# Refining a minibinder against a nonstructural protein

The target is a nonstructural protein, or possibly one domain of it: MKNCVFTLYNNLSCRYGDVMSYPTEGFAQKVLSVQLPKMNMDLSEYELCRIGEIDVQTGLIEPCPVKRIPWNSIQPLEQKAE

The starting minibinder is: SAILEAQEQLLALLELALRQPDKEGVEVAAGPAFDALDQVRSMVAAVPGAAEDPEIKRKMSEIYGLKNQLKERVEAVRAQ

The two are predicted to dock like this:
Amino acid sequence: MKNCVFTLYNNLSCRYGDVMSYPTEGFAQKVLSVQLPKMNMDLSEYELCRIGEIDVQTGLIEPCPVKRIPWNSIQPLEQKAE
Amino acid sequence: SAILEAQEQLLALLELALRQPDKEGVEVAAGPAFDALDQVRSMVAAVPGAAEDPEIKRKMSEIYGLKNQLKERVEAVRAQ
């Protein structure tokens, strides 16, 4: 029903950039840690930040306080039922 | 050719930032340059086949050379 909304903070420019959504923090972390280096992006220059949720049926976005998700943290890939 | 124009503007921003003589100048000019690099990456990603265009690839290689120099410069001035 809801996905997490993320952005990348660039610590060289000191600006937040692209906005994207994924089912969980762990999914975003896994996908982006693989995909961004393929775009010649150095992960040490970016911080993955969760900034909200999006209702996938309505498109309504609910903001959350910025939460930094370290690239090497252990995170579940799927939302846990319960 | 909007991507190539953006790449030329980005090269100019990177060169300007690298010419700055002191910490304040580097920090003021570097932010816009790194921001423009992220924007060019997004433009390339949004257009199918653009990443494989030889002229776009050549300019990106040039851009990354200057970006690495600027990153080193920024890290050095921030350590002061």

All structures and effects on binding described here are computed, not measured.

## Helices 2 and 3 against the target

With G31N, F34Q, A45V and R78D, the binder likely ranks alongside the starting design. Its Phe34 originally rests on target Leu12 and Ser13, and its Arg78 hydrogen-bonds to the target backbone at Asn11 and Leu12. Neither replacement holds a contact, nor does Val45, while Asn31 grazes target Lys30. The binder docks differently, which may offset the losses. The starting design remains the current lead.

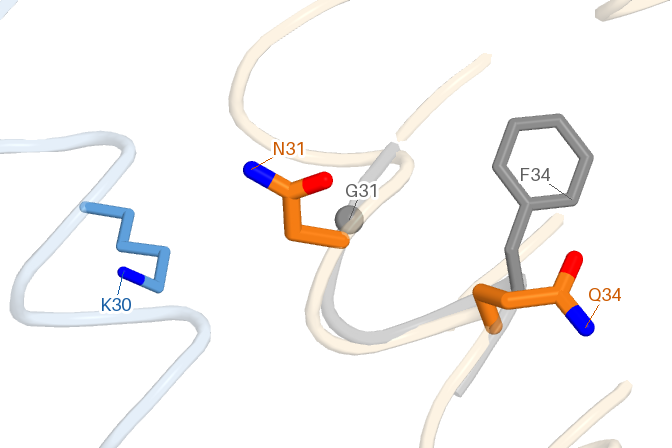
F34Q and G31N with target Lys30, the old binder overlaid on the new pose, showing old side chains in gray, new ones in orange and the target in blue. These views use one predicted model apiece and draw its polar contacts as dashes; only those that persist from model to model count as bonds in the text.

In simulations of the complex, the K71I variant binds far less favorably than the current lead. Binder Lys71 lies against target Leu12 and Glu45 and forms salt bridges with Asp42 and Glu45. With isoleucine, no reliable docking emerges, probably because a short, uncharged side chain cannot pair with those acids.

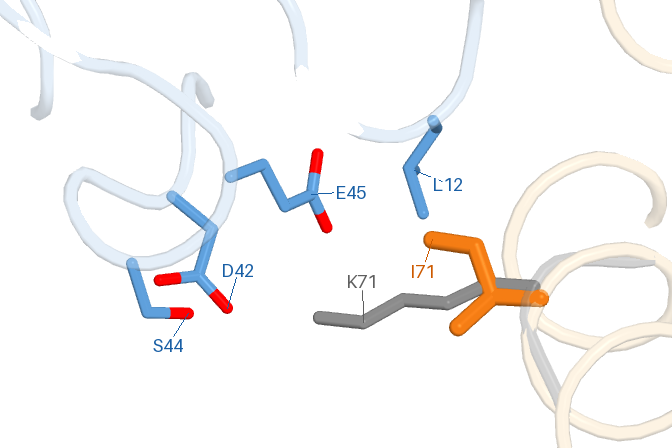
K71I overlaid on the earlier pose, with target Leu12, Asp42, Ser44 and Glu45.

Think of G31E, F34Y, S42T and R78H together as neutral for predicted binding. The binder loses its contacts from positions 34 and 78, along with the hydrogen bond from Ser42 to target Asp18. It adopts another pose, where its Glu31 forms a salt bridge with target Lys30, so the tie says little about what the original pose tolerates. None of these mutations is kept.

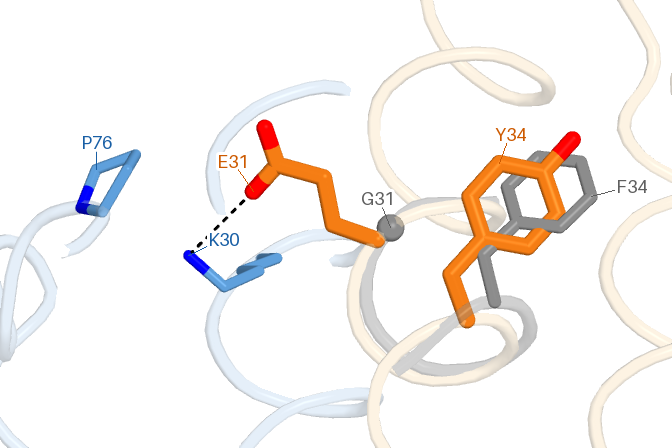
F34Y and G31E with target Lys30 and Pro76, the old binder overlaid on the new pose.

## The surface around target Glu45 and Tyr46

With R41E, the design is predicted to rank far below the current lead. Binder Arg41 hydrogen-bonds to the target's Tyr46 and Asn40 backbone while leaning on Met41. Glutamate reverses the charge and cannot donate hydrogen bonds, which may be why the binder's placement becomes uncertain.

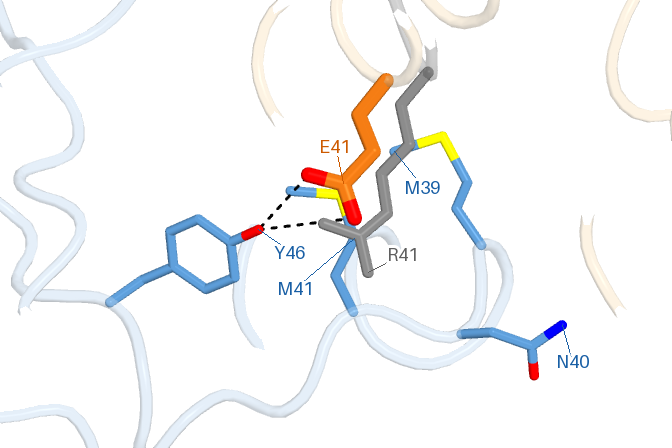
R41E with target Met39, Asn40, Met41 and Tyr46.

The K67H variant binds much less favorably in simulation. Binder Lys67 forms a salt bridge with target Glu45, and the variant finds no convincing pose. Histidine, shorter and mostly neutral, is presumably a poor partner for that acid.

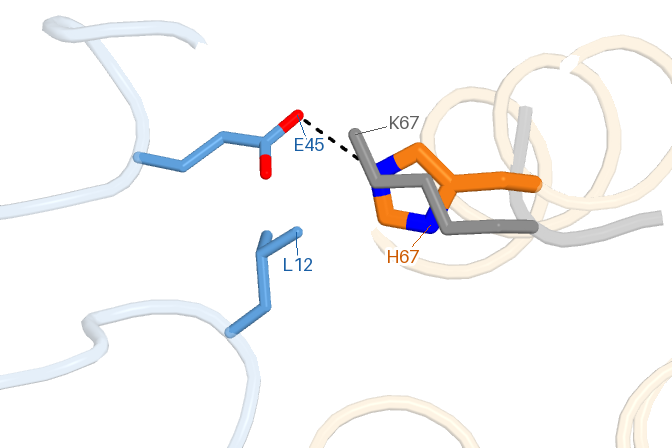
K67H with target Leu12 and Glu45.

Think of R41K as a predicted downgrade, though a milder one than R41E. Lysine preserves the charge, yet the docking is again unreliable. This suggests that the target's Asn40, Met41 and Tyr46 also favor arginine's reach and its flat tip with several hydrogen-bond donors.

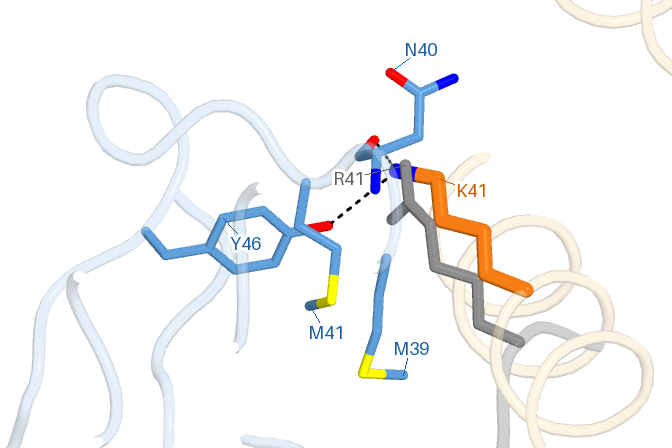
R41K with target Met39, Asn40, Met41 and Tyr46.

## Around target Leu12 and Met39

With F34W, the binder likely falls far below the current lead, still the starting design. Its phenylalanine sits against target Leu12 and Ser13, whereas tryptophan leaves the complex poorly defined. The larger ring may fit this loop badly.

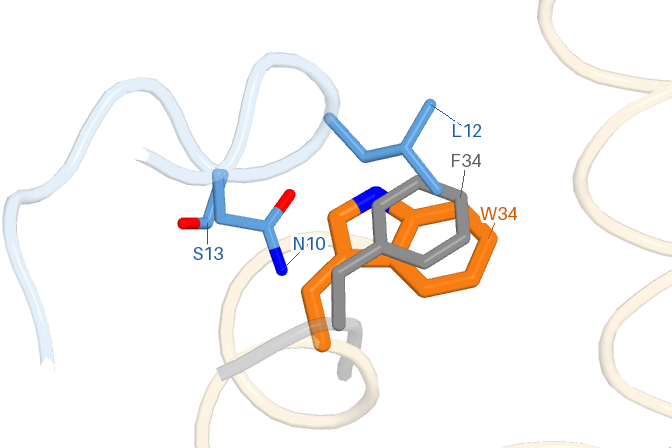
F34W with target Asn10, Leu12 and Ser13.

In the modelled complex, the A45M variant binds more favorably and becomes the current lead. Like alanine, binder Met45 only brushes target Met39, and binder Arg41 loses its hydrogen bond to the target's Asn40 backbone. A longer nonpolar side chain plausibly suits Met39, but the contacts do not clearly explain the gain.

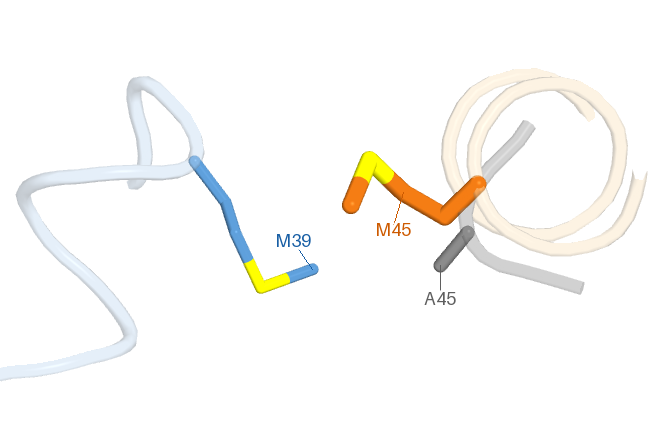
A45M with target Met39.

Consider R78P a large downgrade to predicted binding. The hydrogen bonds from binder Arg78 to the backbone of target Asn11 and Leu12 disappear, and proline offers no lasting contact in return. Lacking a backbone NH, it may also distort the end of helix 3.

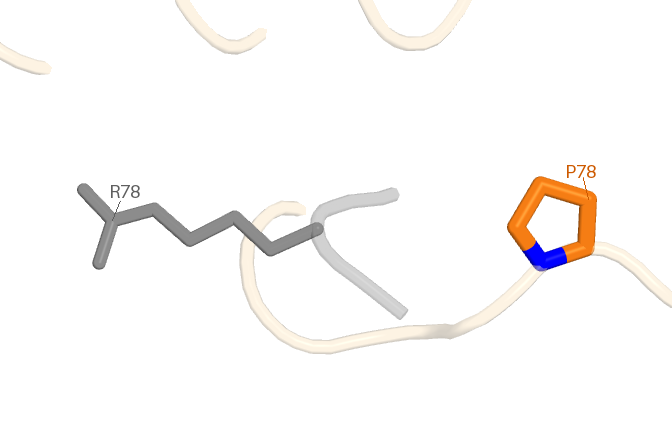
R78P, the old binder overlaid on the new pose, with no target residue close enough to draw.

With F34V, the binder is expected to rank far below the current lead. Valine still touches target Leu12 and Ser13, but binder Asp38 stops packing against target Tyr46. Binder Lys67 gains packing with target Glu45, and binder Lys71 a hydrogen bond to target Ser44, without rescuing the design. A small, branched side chain probably covers the loop less well than a phenyl ring, and it is also less suited to a helix.

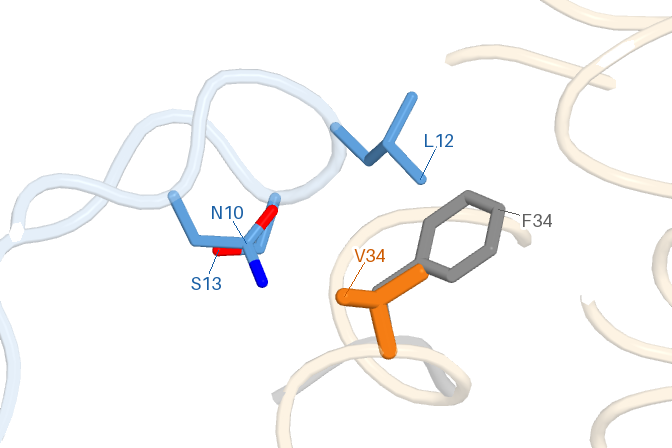
F34V with target Asn10, Leu12 and Ser13.

The variant combining F34S, R41K, Y64E and R78L binds far less favorably in simulation. In the current lead, Phe34 and Arg78 hold the target's Leu12 loop, Arg41 meets target Met39, Met41 and Tyr46, and Tyr64 rests on target Asn40. Replacing all four leaves no dependable pose. R41K is unfavorable alone in the starting design, but its share of this loss is unknown.

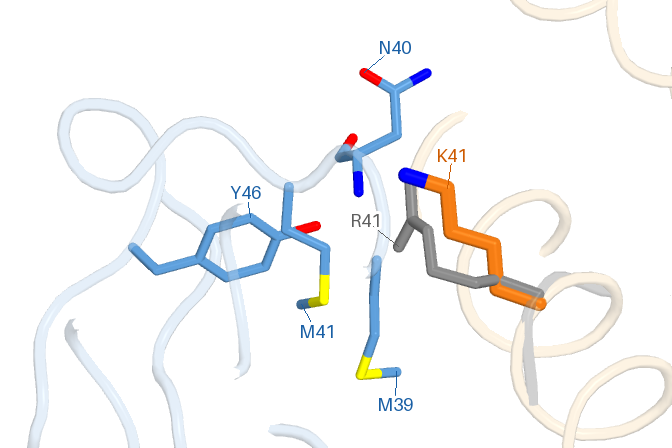
R41K overlaid on the earlier pose, with target Met39, Asn40, Met41 and Tyr46.

## The binding face and its surroundings

Think of E75L as a predicted upgrade, which joins A45M in the current lead. Neither glutamate nor leucine at this helix 3 position makes a sustained target contact, so the contacts leave the gain unexplained. Leucine might stabilize the helix, or removing a negative charge might ease the approach to the target's acids.

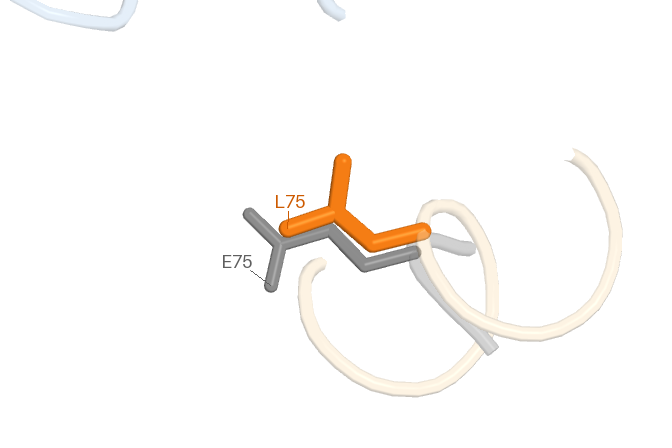
E75L, with no target residue close enough to draw.

With F34W in this new background, the binder again likely ranks far below the current lead. This time tryptophan lies on target Leu12 and Ser13 and hydrogen-bonds to the Leu12 backbone, while binder Arg41 regains its bond to the target's Asn40 backbone. These contacts do not account for the loss, a reminder that extra hydrogen bonds need not mean a better fit.

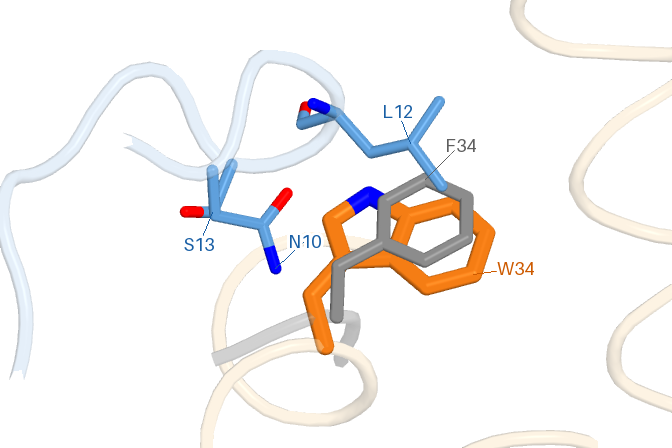
F34W with target Asn10, Leu12 and Ser13.

In simulations, the A51E variant binds about as favorably as the current lead and is not adopted. Position 51 lies in a binder loop where neither side chain engages the target, consistent with the lack of effect.

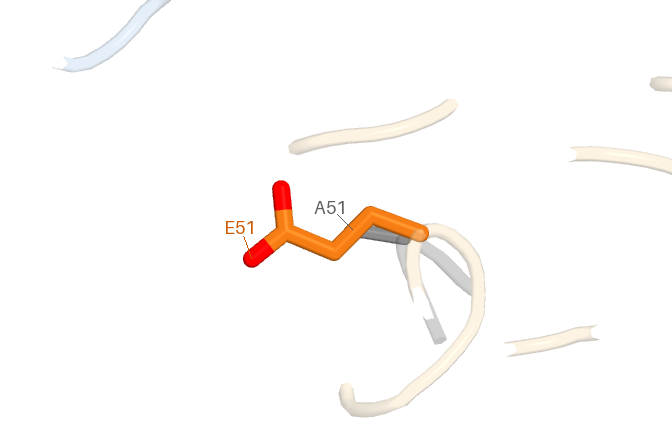
A51E, with no target residue near enough to show.

Regard P32R, D35E, Y64W and K67L together as a major downgrade to expected binding. Binder Pro32 has no stable partner on the target, but Asp35 rests on target Arg15, Tyr64 on target Asn40, and Lys67 pairs with target Glu45. The variant cannot be placed with confidence. Losing the salt bridge is a plausible cause, given K67H, though the other mutations may contribute.

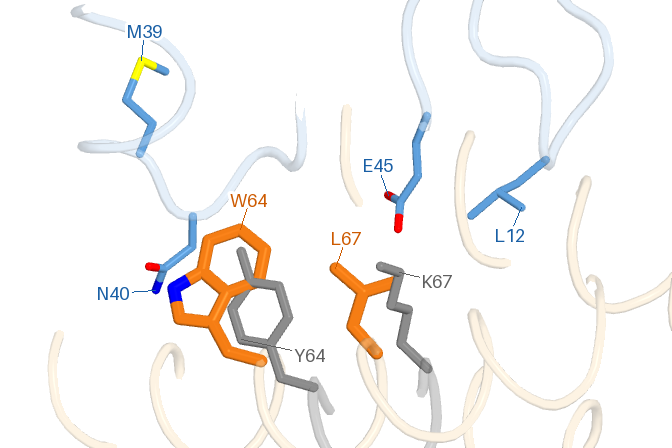
Y64W and K67L with target Leu12, Met39, Asn40 and Glu45.

With L13E, G31K, A51E and S61E, the binder likely ranks above the current lead, and all four are kept. Where binder Gly31 only skims target Leu12 and Ser13, Lys31 packs against Ser13 and Cys14. The three glutamates, like the residues they replace, make no persistent target contact. The added packing is a reasonable explanation, but no variant isolates G31K, so the credit belongs to the group.

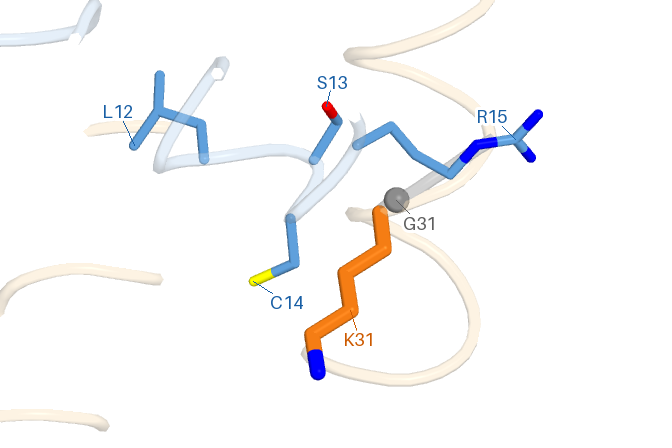
G31K with target Leu12, Ser13, Cys14 and Arg15.

## The whole interface

The best design carries L13E, G31K, A45M, A51E, S61E and E75L. It is predicted to bind far better than the start, with a confidently modelled interface in which its Met45 now packs against target Met39 and its Asp35 forms a salt bridge with target Arg15.

Its sequence is: SAILEAQEQLLAELELALRQPDKEGVEVAAKPAFDALDQVRSMVMAVPGAEEDPEIKRKMEEIYGLKNQLKERVLAVRAQ

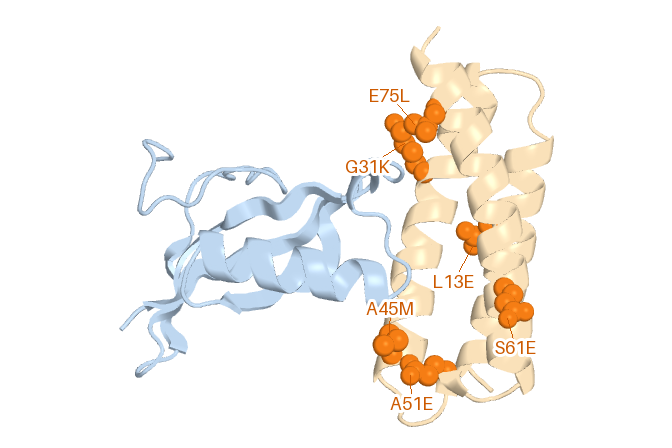
The final complex, with the target in pale blue, the binder in pale orange and side chains that differ from the start as orange spheres.

On binder helix 2, the predictions favor phenylalanine at 34 against target Leu12 and Ser13, and arginine at 41 against target Met41 and Tyr46. They also favor methionine at 45 beside target Met39 and, less certainly, lysine at 31 along target Ser13 and Cys14. The binder's Asp35, Asp38 and Ser42 supply polar partners for the target's Arg15, Asn10 and Tyr46, and Asp18, respectively, although none is tested alone.

On helix 3, they favor lysines at 67 and 71 facing the target's acidic patch of Asp42 and Glu45, arginine at 78 reaching the backbone of target Asn11 and Leu12, and leucine over glutamate at 75. Binder Tyr64 rests on target Asn40, but its individual importance is untested.

In this pose, the predictions argue against shrinking or enlarging Phe34, replacing Arg41 even with lysine, removing the charge at 67 or 71, and putting proline at 78. The predicted gains come from keeping those residues and changing positions that initially touch the target lightly or not at all.